An acidic protein surface poses a chemical problem: its carboxylates are comfortable in water, and a binder that covers them must replace the interactions they lose while also fitting the nonpolar side chains between them. Our target, acyl carrier protein, presents such a site on its helices and loops, and our binder is a nanobody. Every structure and outcome here is a prediction, with no measured affinity behind it.

Target sequence: MASQLDFKELQELSAEILGIDPEQVQMDKSFQRDLAADSLDLVELIAAIEDKYDVELPDEELEKMKTIADLWKFLEQKTAERLEA

Starting nanobody: QVQLVETGGGSVQAGDSLTLSCAASERIEDIFRLGWYRQVPGKEREPVAALYIPRGTTNYADSVEGRFTISRDNAKNTMYLRMSSLKPEDTAVYYCAAYQRPSSGGRVRYWGQGTQVTVSS

Predicted starting complex, target first:
């Protein structure tokens, strides 16, 4: 029953790591421009995501991730793959 | 008010080690991130190493990973950056930073004044 991905959980985790209000974490927000995350903030956030969702995010995918929506789409893909395994 | 003071900078040769210290004048409540940044003249400050309090994890810029180690001593209100296998490219002013989670809205950041590290070939 851990098949359902919850955006509110992603918001809360991201806010904890980045030291911001969960309400600031929205799909259209850029990590750098809108949330003021630097490169180490992103590394820490991704590590927390990998631990929470038991996924691996390759460096080449990380380099492409600019927005919350990008991260969410990755999680949707990985969650779908896991359910089909 | 709270002051962060870096010490330990200096001139060394490539391959040497150096340890930087960052002391806070008093305890800072609700810190969630501690870190080191560096700045080369004419460029923006770049993050070097960070320690995240909620998870107790450390992260490093690719250029220093495996060579630098961030740590802290809570009893002394002091953070450290141990730098080994130094390269001329590590020459910069190094700043420590502490991030405090405010009760409302964005995060608050404290900066030190910086300490020069110069690595000669």

Numbering is sequential along each chain and follows no antibody scheme. Each design is compared with the template, the best design so far, which at first is the starting nanobody.

We begin by changing the binder's asparagine 59 to lysine and arginine 101 to asparagine. Asn59, in CDR2, touches target Leu40 and Val43 and hydrogen-bonds to Glu44; Arg101, in CDR3, lies against target Gly19 and bonds to the Ile20 backbone. The pair is computed to be strongly unfavorable. No reliable pose emerges, and neither mutation can be blamed alone.

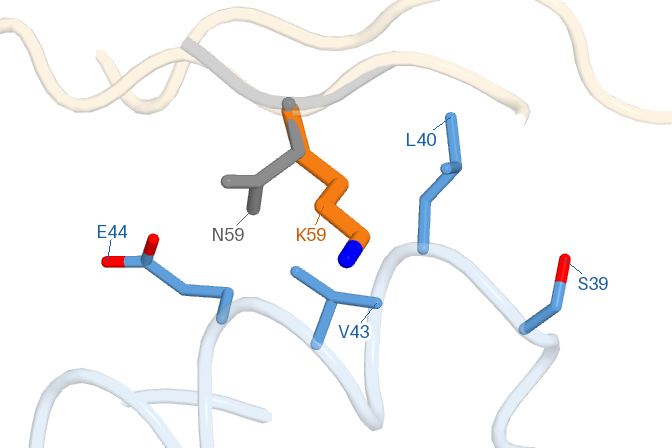
Asparagine 59 to lysine near target Leu40, Val43 and Glu44, with the old side chain gray, the new orange and target residues blue. Dashes in these pictures mark polar contacts in a single prediction; the description keeps to bonds found in a majority of the models.

Next comes aspartate 30 to asparagine, at a CDR1 position without lasting target contact. The modelled interaction gets stronger, and this becomes the template. Asn30 also finds no steady partner, although the backbone of binder Gly105 gains a hydrogen bond to target Asp21. Removing negative charge may ease long-range repulsion from the acidic target.

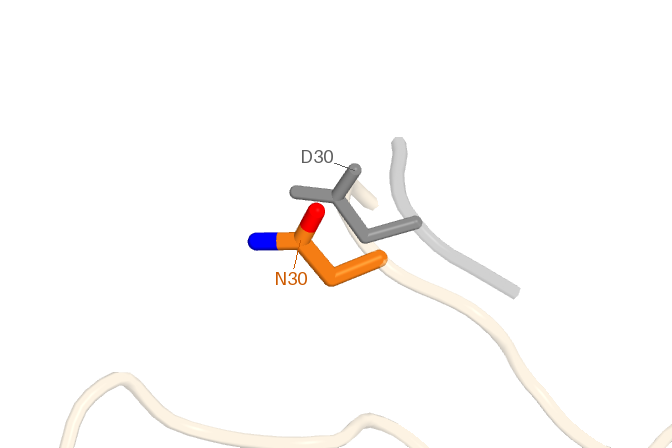
Aspartate 30 to asparagine, with no target residue close enough to draw.

Now take arginine 55 to asparagine with glycine 106 to leucine. Arg55, in CDR2, rests on target Ile17, Ala47 and Ala48 and forms salt bridges with Glu44 and Asp51; Gly106, in CDR3, grazes target Gly19 and Gln24. The modelled interaction gets much weaker, leaving no dependable pose. Lost charge pairing or added loop bulk could be responsible.

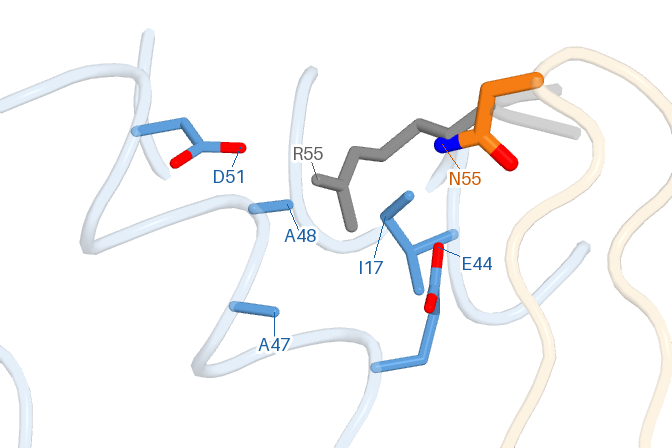
Arginine 55 to asparagine beside target Ile17, Glu44 and Asp51.

Arginine 55 to asparagine alone replaces the same partner of target Glu44 and Asp51. It is computed to be highly unfavorable, again without a credible pose. This mutation therefore suffices, probably because asparagine is short and neutral.

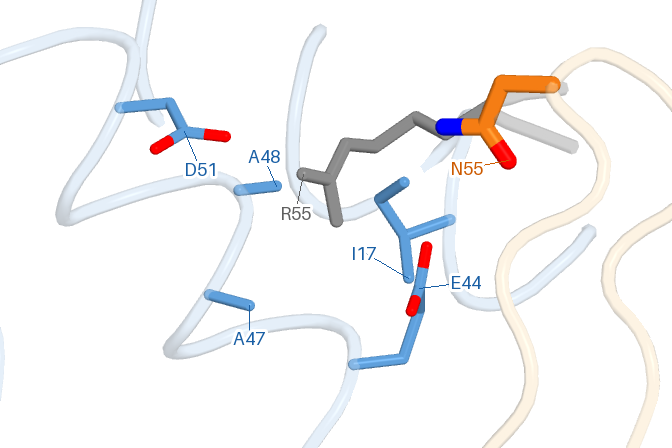
Arginine 55 to asparagine near target Glu44, Ala47, Ala48 and Asp51.

Another design combines arginine 55 to leucine with glycine 105 to glutamine, changing the salt-bridging residue and the glycine bonded to target Asp21. The modelled interaction weakens sharply, and the binder's placement is uncertain. Leucine cannot pair with acids, though the glutamine may also contribute.

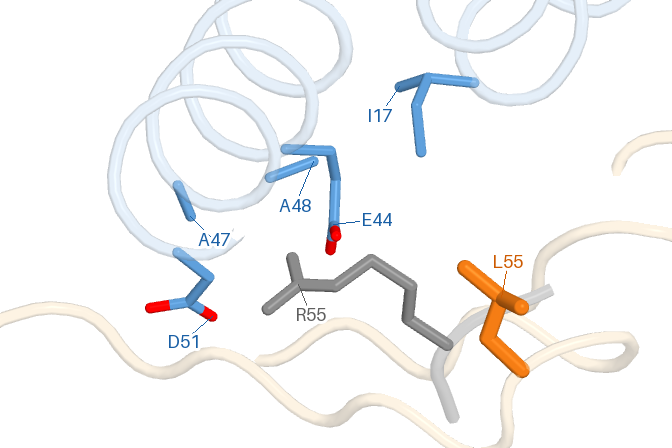
Arginine 55 to leucine beside target Ile17, Glu44 and Asp51.

Consider tyrosine 52 to histidine in CDR2. The tyrosine lies against target Leu40, Asp41 and Glu44, hydrogen-bonding to the Leu40 and Asp41 backbones and the Asp41 side chain. The mutation is computed to be unfavorable. His52 keeps the Glu44 contact but bonds to the target's Ile17 backbone instead. Although binder Arg101 gains a salt bridge to target Asp21, the smaller, more polar ring seems to cover this patch less well.

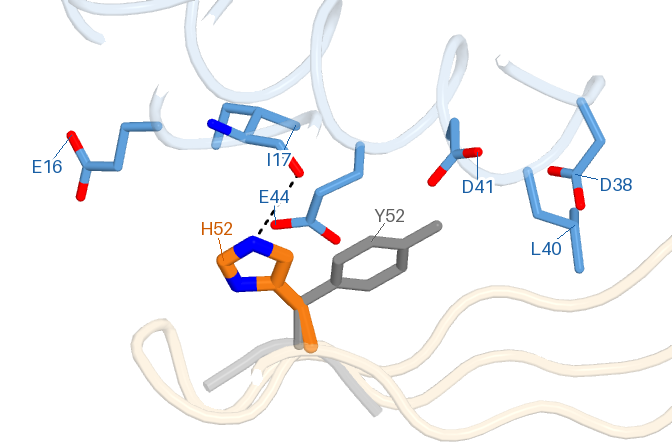
Tyrosine 52 to histidine among target Ile17, Leu40, Asp41 and Glu44.

Tyrosine 52 to isoleucine exchanges that same ring for a branched chain. The modelled interaction gets far weaker. The pose shifts: Ile52 meets target Glu16 and Ile17, while binder Arg33, Tyr37 and Pro47 lose their contacts with target Asp38. The ring may help set the whole binder's position.

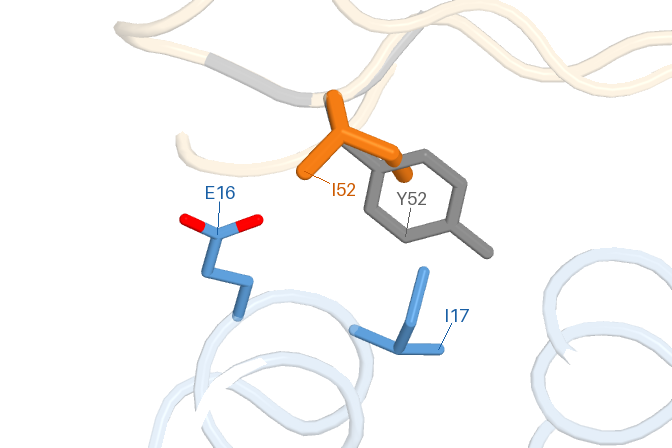
Tyrosine 52 to isoleucine near target Glu16 and Ile17.

Asparagine 59 to aspartate with arginine 101 to lysine alters the hydrogen-bond partners of target Glu44 and the Ile20 backbone. Together they are computed to be unfavorable. Asp59 now meets target Ala47 and Ala48, perhaps repelled by Glu44, while Lys101 still touches target Gly19 but loses the backbone bond. Their effects cannot be separated.

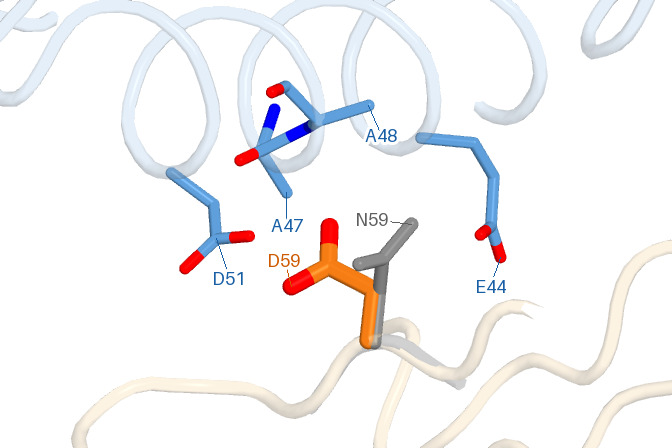
Asparagine 59 to aspartate near target Glu44, Ala47 and Ala48.

Tyrosine 99 to arginine changes a CDR3 residue that only brushes target Asp38. The modelled interaction gets weaker. Arg99 forms salt bridges with target Asp38 and Asp41, but binder Arg107 loses its own bridge to Asp41. The new charge apparently competes for acids that already have partners.

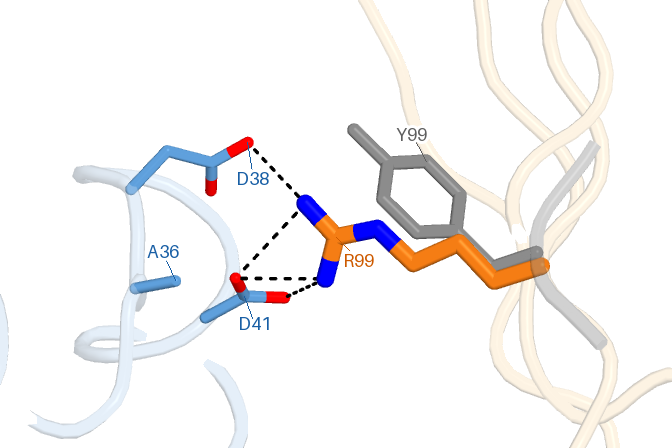
Tyrosine 99 to arginine beside target Ala36, Asp38 and Asp41.

The next design has arginine 55 to isoleucine and serine 104 to threonine. The arginine spans target Glu44 and Asp51, whereas the CDR3 serine scarcely reaches target Asp21. This combination is computed to be very unfavorable and yields no trustworthy pose. Lost salt bridges are a plausible cause, though neither mutation is isolated.

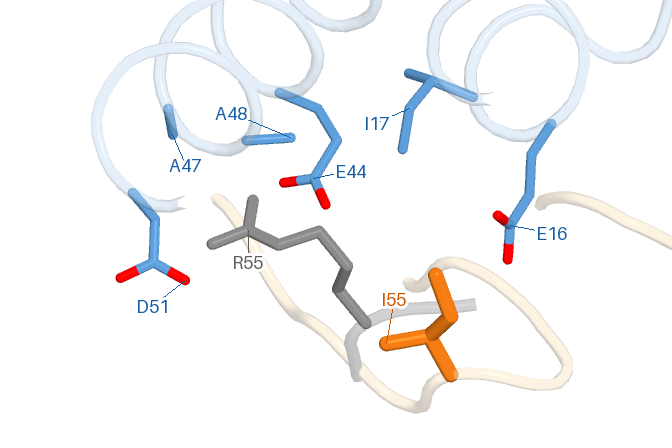
Arginine 55 to isoleucine near target Ile17, Glu44 and Asp51.

Tyrosine 52 to phenylalanine removes the hydroxyl from the residue that hydrogen-bonds to target Leu40 and Asp41. The change is computed to be favorable and joins Asn30 in the template. Phe52 still covers target Leu40, Asp41 and Glu44 without those bonds, and binder Arg55 gains packing against Glu44. A buried hydroxyl must repay the cost of leaving water, and this one may not have done so.

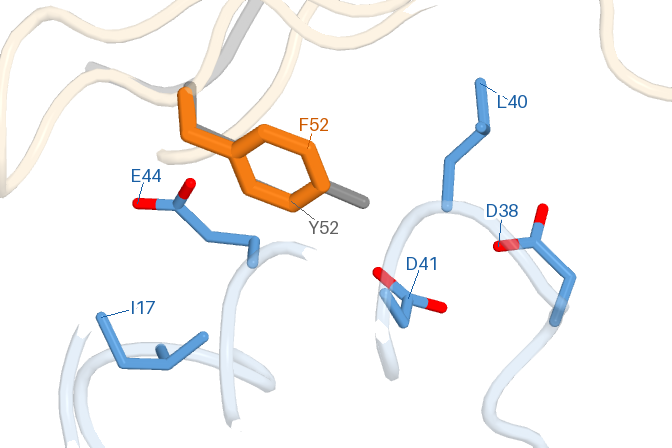
Tyrosine 52 to phenylalanine against target Leu40, Asp41 and Glu44.

Phenylalanine 52 to threonine puts a small polar group where the ring meets target Leu40, Asp41 and Glu44. The modelled interaction becomes much weaker, with no well-defined pose. Threonine is probably too small to fill the space.

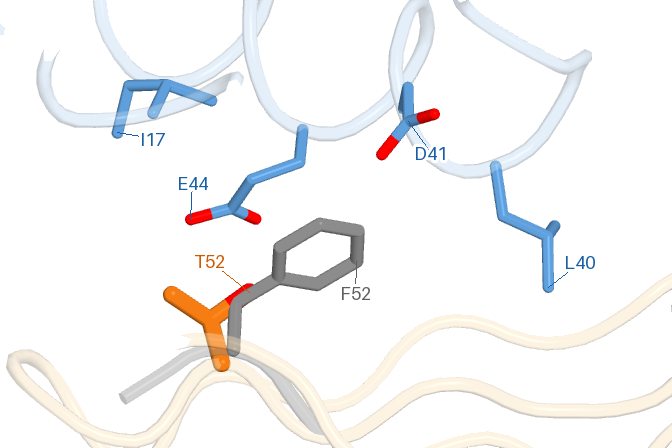
Phenylalanine 52 to threonine near target Leu40, Asp41 and Glu44.

In CDR1, arginine 33 to leucine replaces a residue salt-bridged to target Asp38 and Asp41. It is computed to be strongly unfavorable, and the binder cannot be placed reliably. Covering these carboxylates likely requires a countercharge here.

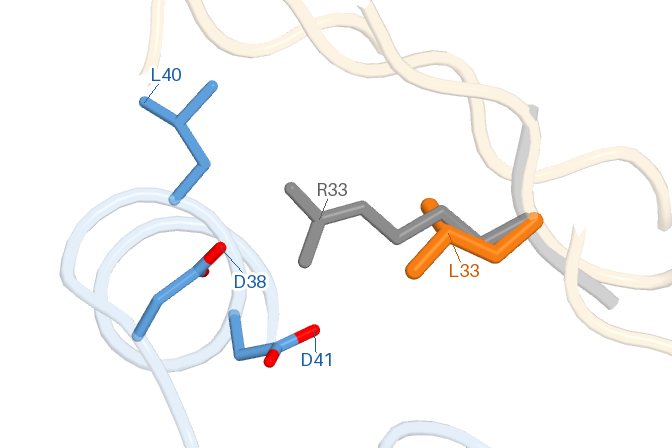
Arginine 33 to leucine beside target Asp38, Leu40 and Asp41.

Now pair asparagine 59 to glutamine with proline 102 to glycine. Asn59 touches target Val43 and bonds to Glu44; Pro102, in CDR3, has no persistent contact. The modelled interaction gets stronger, and both enter the template. Gln59 keeps the bond and lies against target Leu40, Val43 and Glu44. Gly102 has no steady partner, but binder Arg101 gains a bond to the target's Ala15 backbone, and the binder's Gly105 backbone bonds to target Asp21 and Gln24. Longer reach, a freer loop or both may explain the gain.

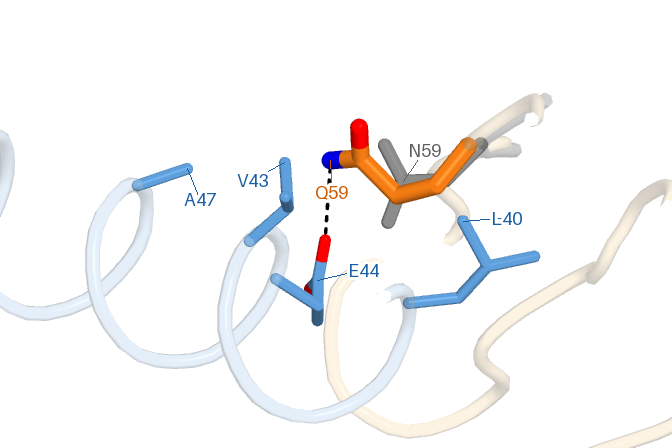
Asparagine 59 to glutamine near target Leu40, Val43 and Glu44.

Arginine 55 to serine shortens the side chain that crosses target Ile17, Ala47 and Ala48 and pairs with Glu44 and Asp51. The result is computed to be highly unfavorable. No convincing pose remains, presumably because serine supplies neither reach nor charge.

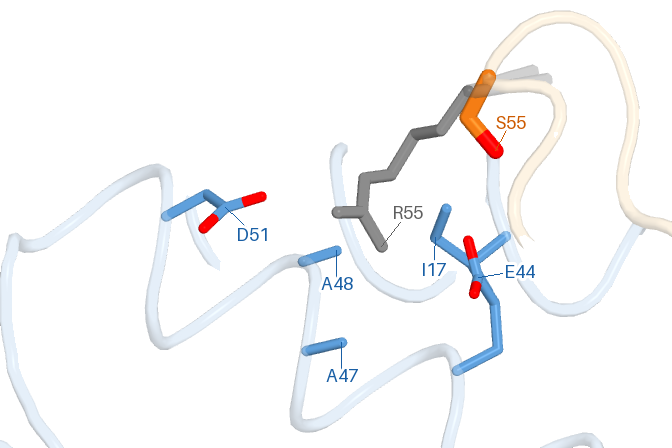
Arginine 55 to serine beside target Ile17, Glu44 and Asp51.

Arginine 55 to valine offers those same target residues a compact hydrophobic group. Here the modelled interaction gets far weaker. Val55 makes no lasting contact, and binder Phe52 loses target Leu40, suggesting that the arginine also steadies neighboring contacts.

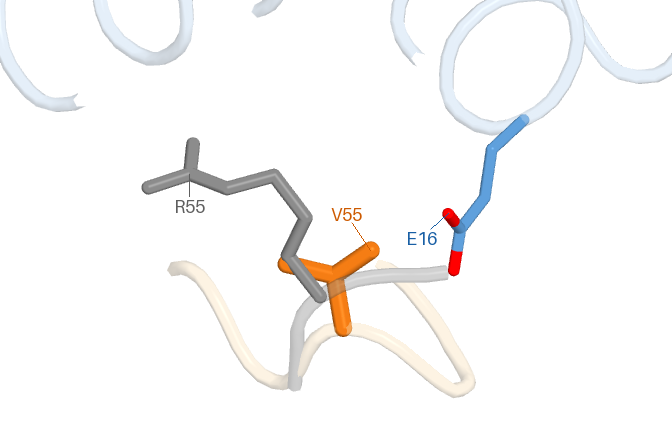
Arginine 55 to valine with target Glu16.

Arginine 101 to tyrosine changes the residue that touches target Gly19 and bonds to the Ala15 and Ile20 backbones. It is computed to be very unfavorable. Tyr101 retains Gly19 but bonds to the target's Glu16 backbone instead, and binder Arg107 loses target Ile20. A hydroxyl probably cannot bridge backbone carbonyls as a guanidinium group can.

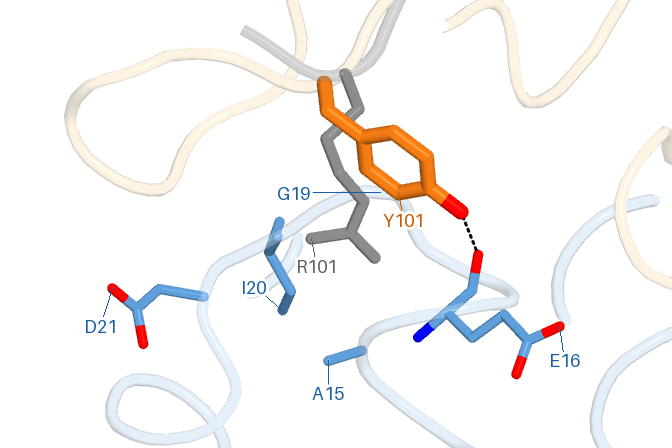
Arginine 101 to tyrosine near target Ala15, Glu16, Gly19 and Ile20.

Phenylalanine 52 to lysine brings positive charge to the ring's place against target Leu40, Asp41 and Glu44. The modelled interaction weakens greatly, and the pose is unresolved. Despite the nearby acids, a flexible cation seems a poor substitute for a broad, flat ring.

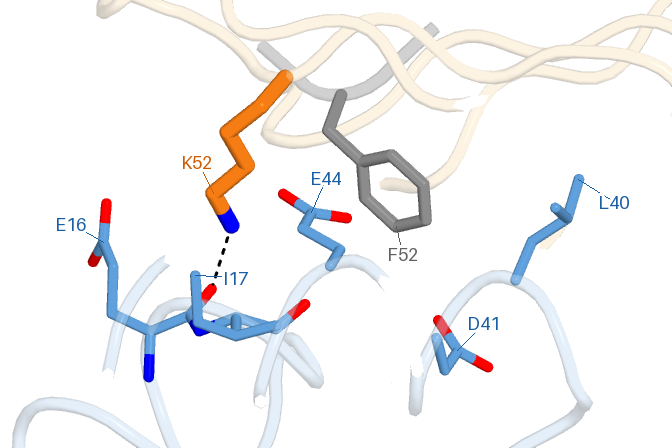
Phenylalanine 52 to lysine among target Leu40, Asp41 and Glu44.

Alanine 50 to isoleucine with arginine 101 to serine enlarges a CDR2 contact with target Leu40 and shortens the partner of target Ala15, Gly19 and Ile20. This design is computed to be strongly unfavorable and has no reliable pose. Crowding, lost backbone bonds or both could account for it.

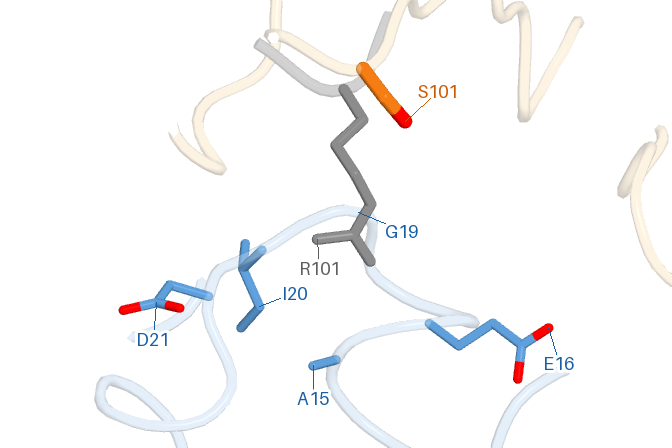
Arginine 101 to serine near target Ala15, Gly19 and Ile20.

The best design thus carries aspartate 30 to asparagine, tyrosine 52 to phenylalanine, asparagine 59 to glutamine and proline 102 to glycine. Its modelled interaction is far stronger than the starting nanobody's, and its interface is predicted with confidence.

Final sequence: QVQLVETGGGSVQAGDSLTLSCAASERIENIFRLGWYRQVPGKEREPVAALFIPRGTTQYADSVEGRFTISRDNAKNTMYLRMSSLKPEDTAVYYCAAYQRGSSGGRVRYWGQGTQVTVSS

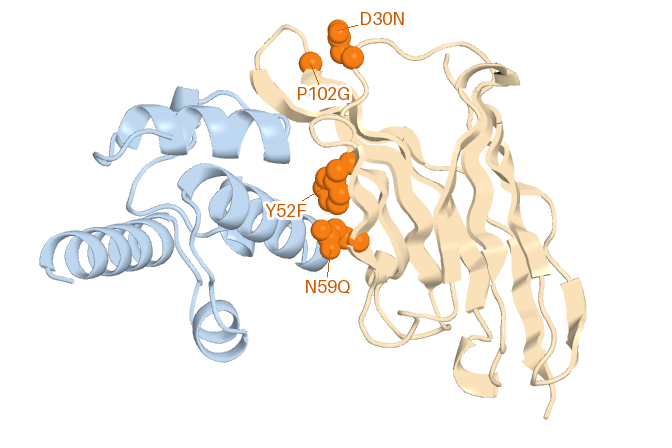
The final complex, with the target pale blue, the binder pale orange and side chains that differ from the start as orange spheres.

For this target, the predictions favor precisely placed arginines on the binder: Arg33 for target Asp38 and Asp41, Arg55 for target Glu44 and Asp51, and Arg101 for the target backbone at Ala15 and Ile20. Binder Arg107 also pairs with target Asp41, and binder Phe32, Tyr37, Pro47 and Thr57 add support, though none of these is tested by mutation. Position 52 does best with phenylalanine, a nonpolar ring over target Leu40, Asp41 and Glu44. Neutral asparagine is preferred to aspartate at position 30, and Gln59 with Gly102 is favored as a pair.

The predictions argue against shortening or neutralizing the tested arginines, and against a smaller or charged residue at position 52. They also caution against adding positive charge merely because the target is acidic, since a new cation can displace an existing salt bridge or cost a well-fitted ring.